# Interface mutations in a minibinder against a KY-like immunoglobulin-like domain protein

The target is a KY-like immunoglobulin-like domain-containing protein from Bdelloidea.

Target sequence: MNVKKIPVPHISYPHTWPSFDDLGLKVIAPKDRANAVWNDNGSYAEILIKAPDDVQLSCDIQYNNIKIKNGSLAQFNNDKRLWQLLFAPEHTGQHELIVYGKRTSDTESSSTSVVKFNLNVTKLRRPMKFPTTYGQFEIRKCQIYTPLEGILKKGSVVPIHCIIPNALDVRVDVDSKRIGNEGYTNQILQKEVTVGSREITIYAKYEERSNYTGLVKYTVE

Starting binder sequence: MSDEPPISKMVRIPVYSPDGDVPLYEVEFYFRDDGDIGKVEVLPFNDSKEPTDEELEELLERARR

Folding the sequences together gives this model.
């Protein structure tokens, strides 16, 4: 039986800004760019970065200097205690993977670029989009286990499984209507949701008399 | 041999209605090394109305401060 190597996109060794070292960042994976691990689904690349507890990250992916909408996801992996940065290219050729960082205690909402990777895509597998995540998602170190696909099929039943630390209440809306309150216990949201016609949104409240904070949005096709 | 200055800073601003329980949208402003705006993204929640151009200009002024 002939074993044929499947083309794998390459992540070249990064360009760092001074803030990379200033924020105490360390790239954990890929350690060997020639052997960087693609995701199990073949739809996205993964970068793992160790950061101090008071640092948060975000990221984007660009092709020809244009951000690929919903092409990236930055989340804190609570099991490994590493930042998981996911990138879903939509083209063959060179992509730029840009990581931003800030101290969580910084009162400014701004982040600065810290490291840039190049991703050369030789063959597209299954292009995908991530759900939209909002600023508090990274600040609160939330994590999506499932679904990682941001565009859901109308009428399907989807298991939502997320870690949402330290919320007083978690709210899920389908097509702008709040659905049942159950499914959030011990910092974990676990809920089966029937996909409507437009969107599913996840919110959290962190103080009794505050507004809800937006965390995640899925869209529908 | 250099292209346009790279994006080096990103600012996020959530916006709420005066009486709403949930946010209307979040705006992301991306700035280049030279301080010029490189791009703006509006990330709405639900079927919220998008910001007007005037509202975006006010938010941009806030993001630059």
């Amino acid at each position: 039986m002939n074993v044929k190597k499947i083309p794998v996109p390459h992540i070249s060794y990064p360009h760092t800004w001074p803030s990379f070292d200033d924020l105490g960042l360390k790239v954990i994976a890929p350690k060997d760019r020639a052997n960087a691990v693609w995701n199990d689904n073949g739809s996205y690349a993964e970068i793992l970065i160790k950061a101090p507890d008071d640092v948060q990250l975000s990221c984007d992916i660009q092709y020809n200097n244009i951000k690929i909408k919903n092409g990236s996801l930055a989340q804190f992996n609570n099991d490994k205690r590493l930042w998981q940065l996911l990138f879903a290219p939509e083209h063959t050729g060179q992509h730029e993977l840009i990581v931003y960082g800030k101290r969580t205690s910084d009162t400014e909402s701004s982040s600065t670029s810290v490291v840039k990777f190049n991703l050369n895509v030789t063959k597209l597998r299954r292009p995908m989009k991530f759900p939209t995540t909002y600023g508090q998602f990274e600040i609160r170190k939330c994590q999506i286990y499932t679904p990682l696909e941001g565009i859901l099929k109308k009428g399907s039943v989807v298991p939502i499984h997320c870690i949402i630390p330290n919320a007083l209440d978690v709210r899920v809306d389908v097509d702008s209507k709040r659905i049942g309150n159950e499914g959030y216990t011990n910092q974990i949201l676990q809920k089966e949701v029937t996909v409507g016609s437009r969107e599913i949104t996840i919110y959290a409240k962190y103080e009794e008399r505050s507004n809800y904070t937006g965390l995640v949005k899925y869209t529908v096709e | 041999m250099s292209d346009e200055p790279p994006i080096s800073k990103m600012v996020r601003i959530p916006v709420y209605s005066p009486d709403g329980d949930v946010p209307l949208y979040e705006v992301e402003f991306y700035f280049r090394d030279d301080g010029d705006i490189g791009k703006v993204e509006v990330l709405p929640f639900n079927d919220s109305k998008e910001p007007t151009d005037e509202e975006l200009e006010e938010l941009l002024e806030r993001a630059r401060r």

All structures and outcomes described here come from computation, not measurement.

## The loop at binder position 22 and the neighbouring strands

The first mutant changes binder valine 22 to leucine, in a loop that rests against target Tyr203 and Tyr212. Per the model, binding improves over the starting design. Leu22 keeps both tyrosine contacts and also reaches target Arg171, so the longer nonpolar side chain probably covers this patch more fully. This mutant becomes the baseline.

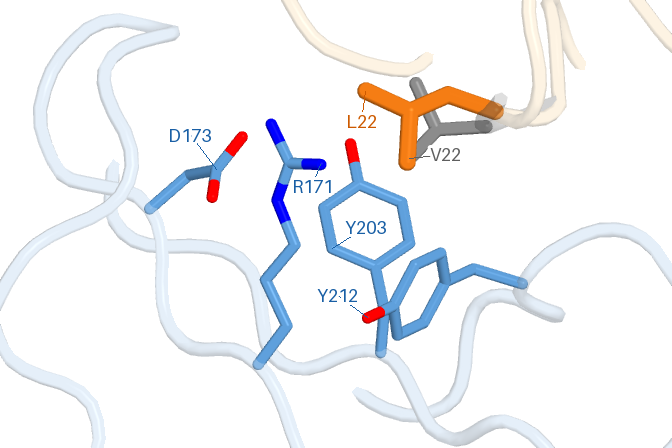
Valine 22 to leucine, with the old side chain gray, the new one orange, and target Arg171, Asp173, Tyr203 and Tyr212 blue. Only one of the repeated predictions is pictured each time, with dashes for its possible hydrogen bonds; the text goes by what most predictions agree on, which may be fewer bonds.

The next mutant changes lysine 9 to arginine and valine 11 to methionine, both beside target Ser110, along with arginine 12 to glutamate and leucine 22 to glutamate. In the baseline, Arg12 forms a salt bridge with target Glu138. The mutant's predicted hold on the target is weaker. Glu22 pairs with target Arg171 but loses both tyrosines, while Glu12 puts a negative charge near target Glu138. Repulsion and lost packing may both contribute.

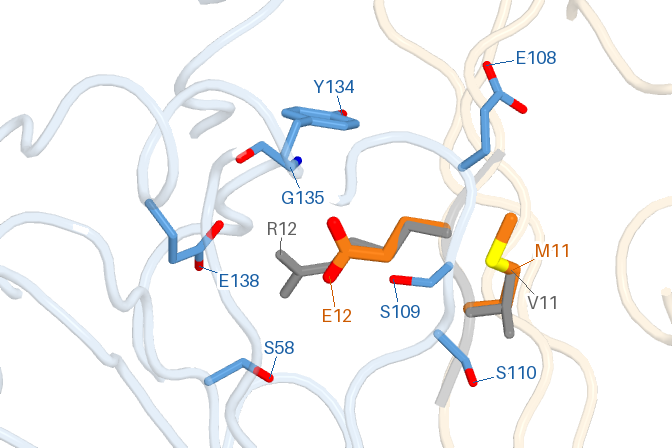
Arginine 12 to glutamate and valine 11 to methionine, with target Ser109, Ser110, Gly135 and Glu138.

Arginine 12 to isoleucine is combined with tyrosine 16 to glutamate, glutamate 28 to aspartate and leucine 43 to valine. The original residues contact target Glu138, Asn211, Lys67 and Tyr134, respectively. Predicted binding trails the baseline by a wide margin. The binder cannot be placed reliably, so disruption of the Arg12 and Glu28 salt bridges is only a possible cause.

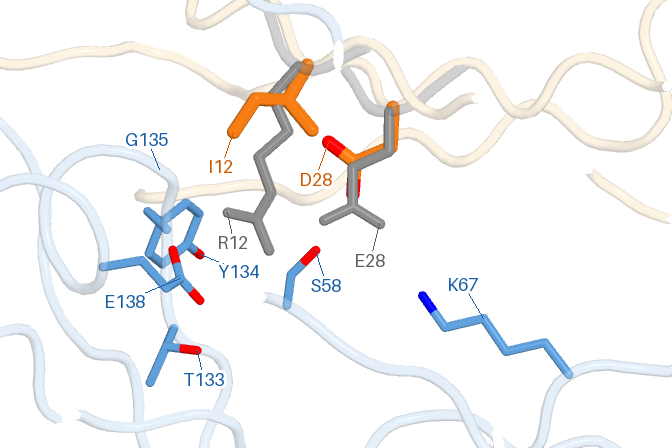
Arginine 12 to isoleucine and glutamate 28 to aspartate, overlaid on the baseline pose, with target Lys67, Gly135 and Glu138.

Another mutant carries tyrosine 16 to threonine, proline 23 to threonine, glutamate 28 to alanine and glutamate 41 to tryptophan. Tyr16 touches target Asn211, Pro23 touches target Tyr203, and both glutamates pair with target Lys67. With these mutations, binding is expected to be severely compromised. No dependable complex emerges, though removing both acidic partners of that lysine is a plausible cost.

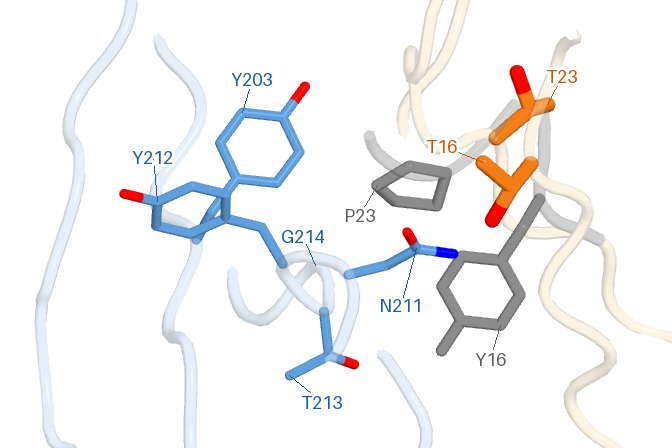
Proline 23 to threonine and tyrosine 16 to threonine, overlaid on the baseline pose, with target Tyr203, Asn211 and Tyr212.

## The surface around target Tyr134 and Tyr203

Leucine 43 to asparagine alters a residue in the binder's third strand that lies against target Tyr134. Following this mutation, modelled binding is essentially unaltered, and the baseline keeps Leu43. Asn43 touches target Thr132 and Tyr134 and hydrogen-bonds to target Lys69. The polar contact may offset the loss of nonpolar surface.

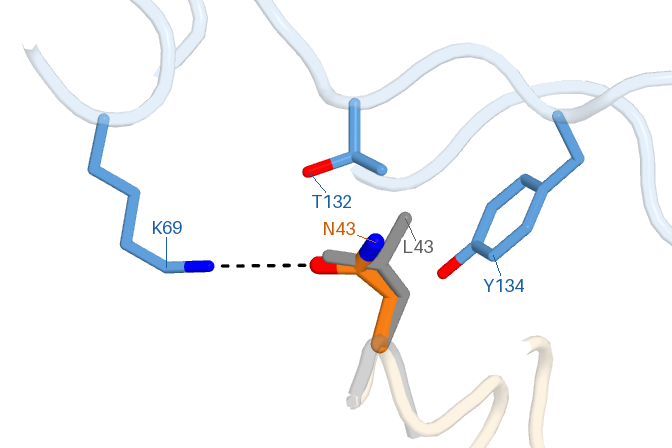
Leucine 43 to asparagine, with target Lys69, Thr132 and Tyr134.

The next mutations are methionine 10 to phenylalanine, proline 44 to alanine, phenylalanine 45 to proline and leucine 60 to arginine. Met10 touches target Tyr100, the Pro44 backbone bonds to target Tyr134 and Lys217, and Phe45 sits among target Tyr134, Thr201, Tyr203 and Gly214. Leu60, in the binder's helix, has no lasting target contact.

Per the model, binding falls sharply. Phe10 and Ala44 preserve their backbone bonds, but Pro45 no longer reaches target Gly214, and binder Asn46 loses target Ser176 and Glu199. Removing the aromatic ring and constraining this loop is a likely cause, although it is not tested alone.

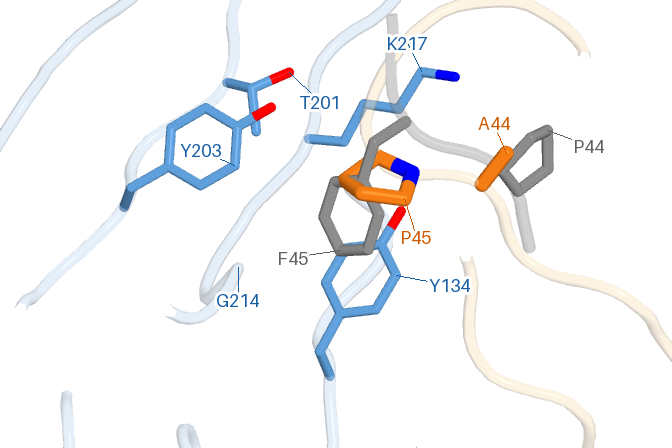
Phenylalanine 45 to proline and proline 44 to alanine, with target Tyr134, Thr201, Tyr203, Gly214 and Lys217.

Arginine 12 to asparagine and leucine 22 to isoleucine are joined by asparagine 46 to histidine and arginine 65 to asparagine. Arg12 pairs with target Glu138, Leu22 covers its tyrosine patch, Asn46 bonds to target Glu199, Thr201 and Tyr203, and Arg65 grazes target Glu108. This mutant's computed hold is much weaker. Asn12 lacks the salt bridge, Ile22 retains only target Tyr203, and His46 loses the bonds to target Glu199 and Thr201. These scattered losses may add up.

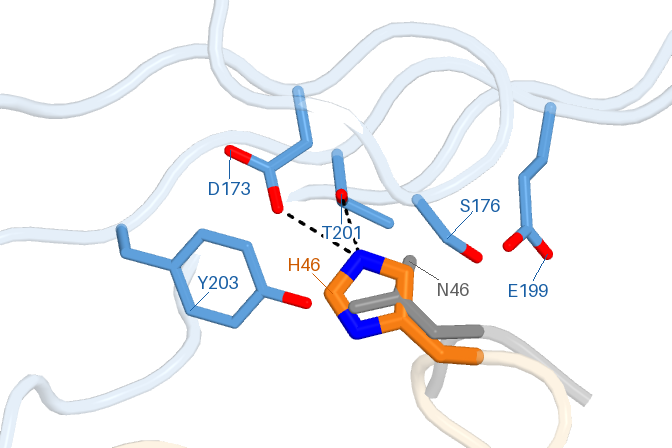
Asparagine 46 to histidine, with target Ser176, Glu199, Thr201 and Tyr203.

A further mutant changes methionine 10 to leucine, glutamate 26 to isoleucine, leucine 43 to valine and arginine 65 to lysine. Glu26, in the binder's second strand, shares target Tyr134 with Leu43 and hydrogen-bonds to the backbone of target Gly135. Predicted binding falls far short of the baseline, and the binder's placement is uncertain. An isoleucine side chain cannot form that hydrogen bond, which may contribute.

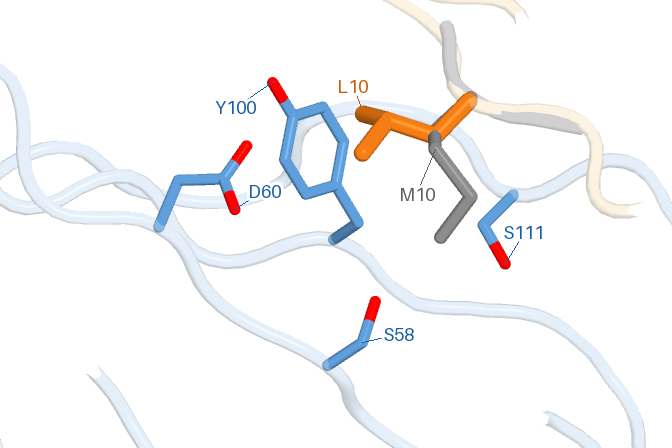
Methionine 10 to leucine, overlaid on the baseline pose, with target Ser58, Asp60, Tyr100 and Ser111.

Valine 11 to lysine, leucine 22 to glutamine, glutamate 26 to arginine and proline 44 to valine replace residues that contact target Ser110, Tyr212, Gly135 and Lys217, respectively. Together they would probably impair binding greatly, according to the model. There is no trustworthy arrangement to inspect, but the charge reversal at 26 and the added polarity at 22 are candidate causes.

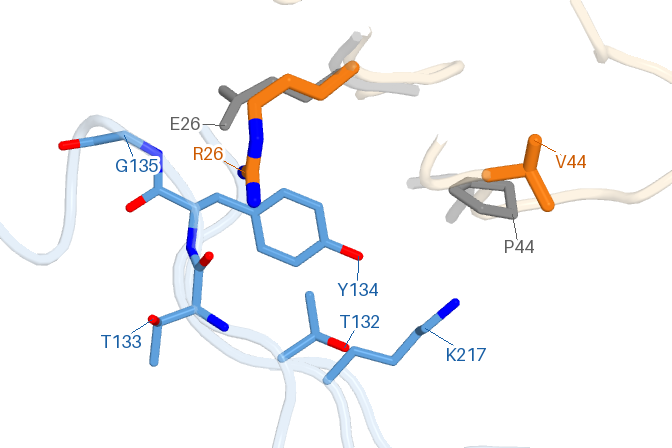
Glutamate 26 to arginine and proline 44 to valine, overlaid on the baseline pose, with target Tyr134, Gly135 and Lys217.

## The binder's N-terminal loop and first strand

The next mutant combines isoleucine 7 to proline, methionine 10 to leucine, lysine 39 to histidine and asparagine 46 to glycine. Ile7 and Met10 lie against target Tyr100, Lys39 against target Lys67, and Asn46 against target Ser176. Following these mutations, predicted binding is enhanced, and all four enter the baseline.

Pro7 meets target Trp17 and Thr112 instead of Tyr100. Leu10 keeps target Tyr100 and the backbone bond to target Ser111, and His39 stays against target Lys67. Gly46 retains only its backbone bond to target Glu199, while binder Glu41 gains a salt bridge to target Lys69. A stiffer, repacked N-terminal loop and the added charge pair could explain the gain, but no single mutation can be credited.

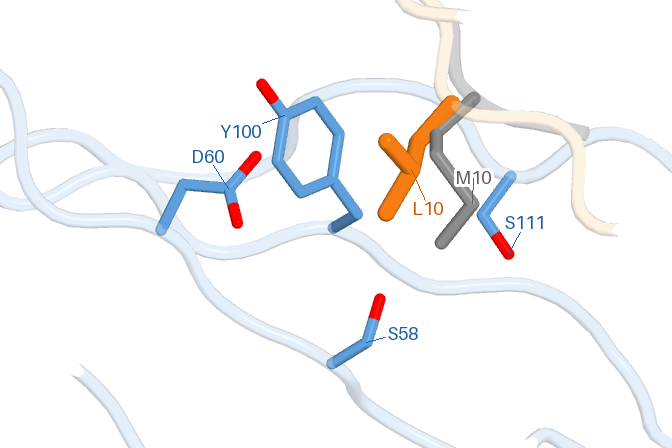
Methionine 10 to leucine, with target Ser58, Asp60, Tyr100 and Ser111.

On this baseline, proline 7 to phenylalanine accompanies lysine 9 to glutamine, glutamate 26 to leucine and aspartate 47 to leucine. Lys9 only brushes the target, whereas Asp47 hydrogen-bonds to target Ser176 and pairs with target Arg198. Per the model, binding drops steeply. Phe7 leaves target Trp17 for Gln62 and Tyr100, and Gln9 bonds to target Ser110. Leu26 loses the bond to target Gly135 and Leu47 loses the salt bridge, suggesting that nonpolar contact substitutes poorly for one or both carboxylates.

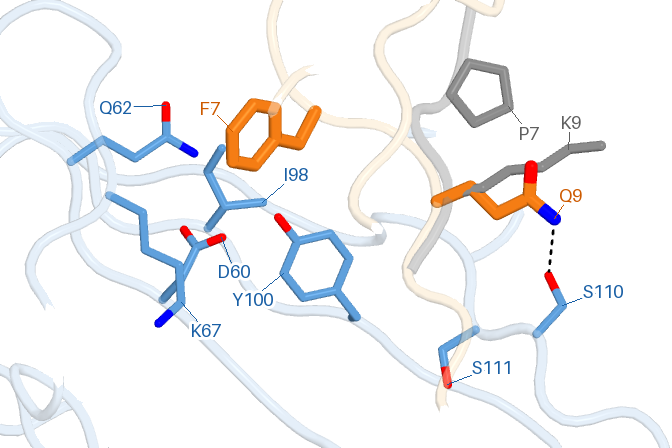
Proline 7 to phenylalanine and lysine 9 to glutamine, with the baseline binder overlaid on the new pose near target Gln62, Tyr100 and Ser110.

Leucine 10 to isoleucine, arginine 12 to leucine, glutamate 26 to aspartate and leucine 43 to histidine alter partners of target Tyr100, Glu138, Gly135 and Tyr134, respectively. The mutant's predicted grip is far weaker. Ile10 and Asp26 preserve their contacts, and His43 keeps target Tyr134 but not Thr132. Leu12 cannot pair with target Glu138, and binder Glu28 parts from target Lys67, so lost salt bridges may be responsible.

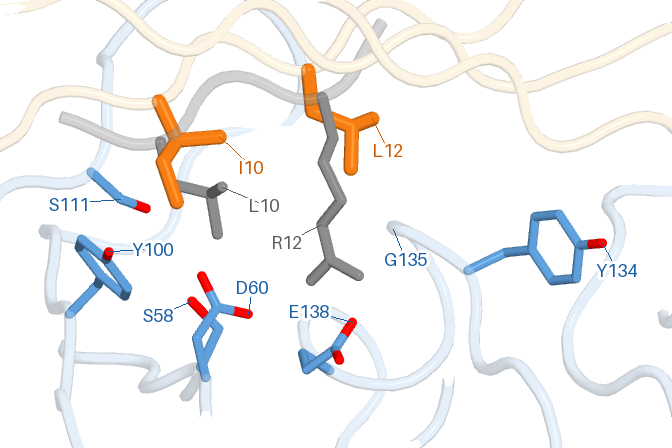
Leucine 10 to isoleucine and arginine 12 to leucine, with target Tyr100, Ser111, Gly135 and Glu138.

Methionine 1 to valine changes the binder's N-terminus, which makes no persistent contact with the target. Computed binding resembles that of the baseline, which keeps Met1. Val1 also stays clear of the target, which probably explains the result.

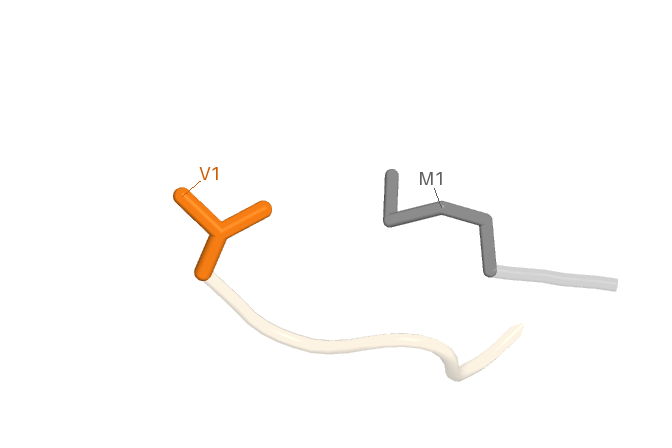
Methionine 1 to valine, with the baseline binder overlaid on the new pose and no target residue near enough to draw.

Proline 14 to methionine replaces a first-strand residue that has no stable partner on the target. Binding is expected to be largely untouched, and the mutation is not carried forward. Met14 reaches target Tyr134, Thr213 and Gly214, while binder Glu28 loses its salt bridge to target Lys67. The gains and losses may cancel.

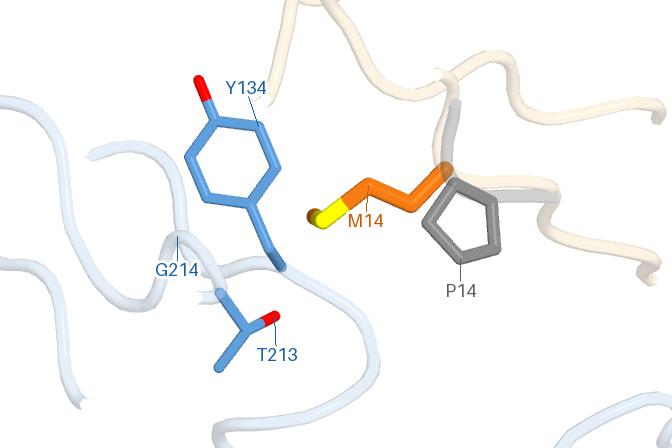
Proline 14 to methionine, with target Tyr134, Thr213 and Gly214.

## Target Tyr134 and the backbone hydrogen bonds

Leucine 43 to asparagine recurs on the current baseline, where Leu43 touches target Thr132 and Tyr134. After this mutation, predicted binding is about the same, and Leu43 stays. Asn43 keeps both contacts and again bonds to target Lys69, suggesting that the site accepts either of these similarly shaped side chains.

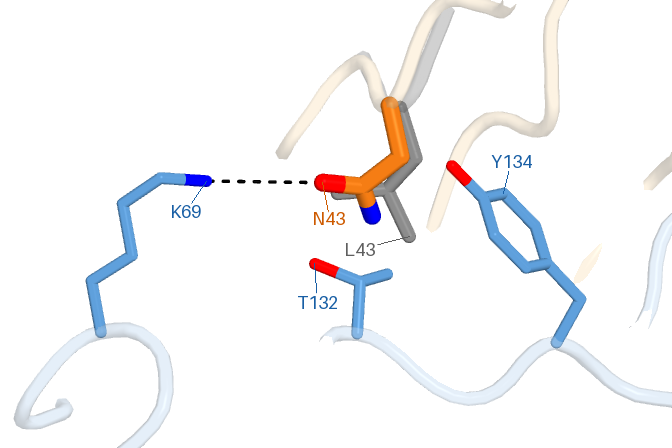
Leucine 43 to asparagine, beside target Lys69, Thr132 and Tyr134.

Another mutant carries serine 8 to valine, serine 17 to histidine, glycine 20 to asparagine and proline 44 to histidine. Through their backbones, Ser8 bonds to target Ser113, Ser17 to target Asn211, and Pro44 to target Tyr134 and Lys217. Gly20 skims target Asn211. Per the model, binding moves neither up nor down appreciably, and the baseline stands.

Val8 still pairs with the target backbone and His44 keeps its bonds, probably because these depend little on the side chain. His17 loses its contact, which a new salt bridge between binder Asp21 and target Lys205 may offset.

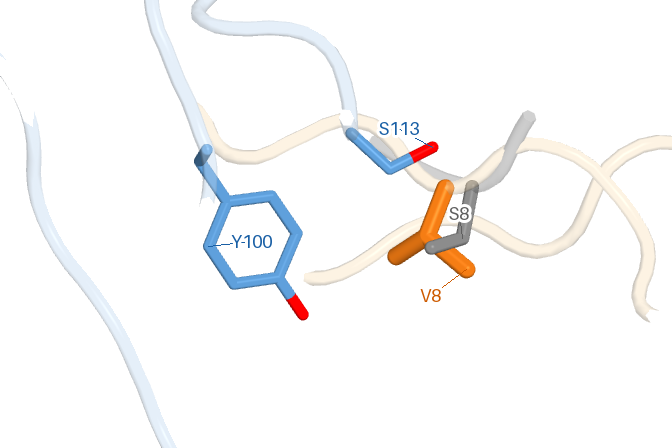
Serine 8 to valine, with target Tyr100 and Ser113.

Glutamate 26 to leucine, made alone, replaces the residue that lies against target Tyr134 and bonds to the backbone of target Gly135. The binder's modelled hold is much weaker. Leu26 keeps the tyrosine contact but loses the hydrogen bond, probably leaving a target backbone amide without a partner. The same loss may contribute in the earlier mutants with isoleucine, arginine or leucine here, though it cannot explain the aspartate mutant, which keeps the bond.

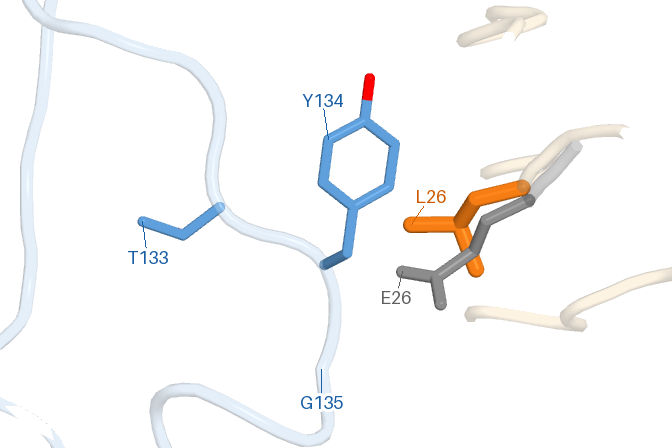
Glutamate 26 to leucine, with target Thr133, Tyr134 and Gly135.

## The whole interface

The best design carries valine 22 to leucine, isoleucine 7 to proline, methionine 10 to leucine, lysine 39 to histidine and asparagine 46 to glycine. It is predicted to bind better than the starting design, and its interface is modelled with confidence.

Best binder sequence: MSDEPPPSKLVRIPVYSPDGDLPLYEVEFYFRDDGDIGHVEVLPFGDSKEPTDEELEELLERARR

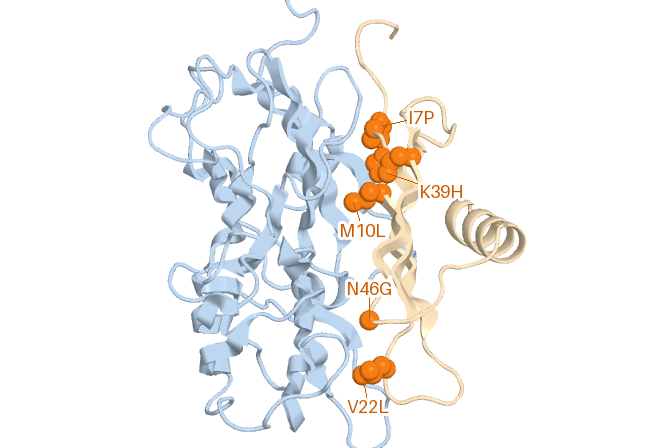
The whole complex, with the target pale blue, the binder pale orange, and side chains that differ from the start as orange spheres.

The predictions most clearly favor two binder residues, each supported by a single mutation: leucine at 22, covering target Arg171, Tyr203 and Tyr212, and glutamate at 26, bonding to the backbone of target Gly135. Combined mutants give less direct support to arginine at 12 opposite target Glu138, an aromatic ring at 45 against target Tyr134 and Tyr203, and acidic residues at 28 and 41 near target Lys67 and at 47 near target Arg198. Binder Pro7 against target Trp17 and Leu10 against target Tyr100 are favored as a set with His39 and Gly46.

Backbone bonds from binder positions 8, 10, 21, 44 and 46 complete the interface. Positions 1, 8, 14, 43 and 44 tolerate some substitutions, but added contacts at 14 and 43 bring no predicted gain. The predictions favor designs that avoid negative charge at 12, polar residues at 22, proline at 45 and, above all, a nonpolar replacement for Glu26.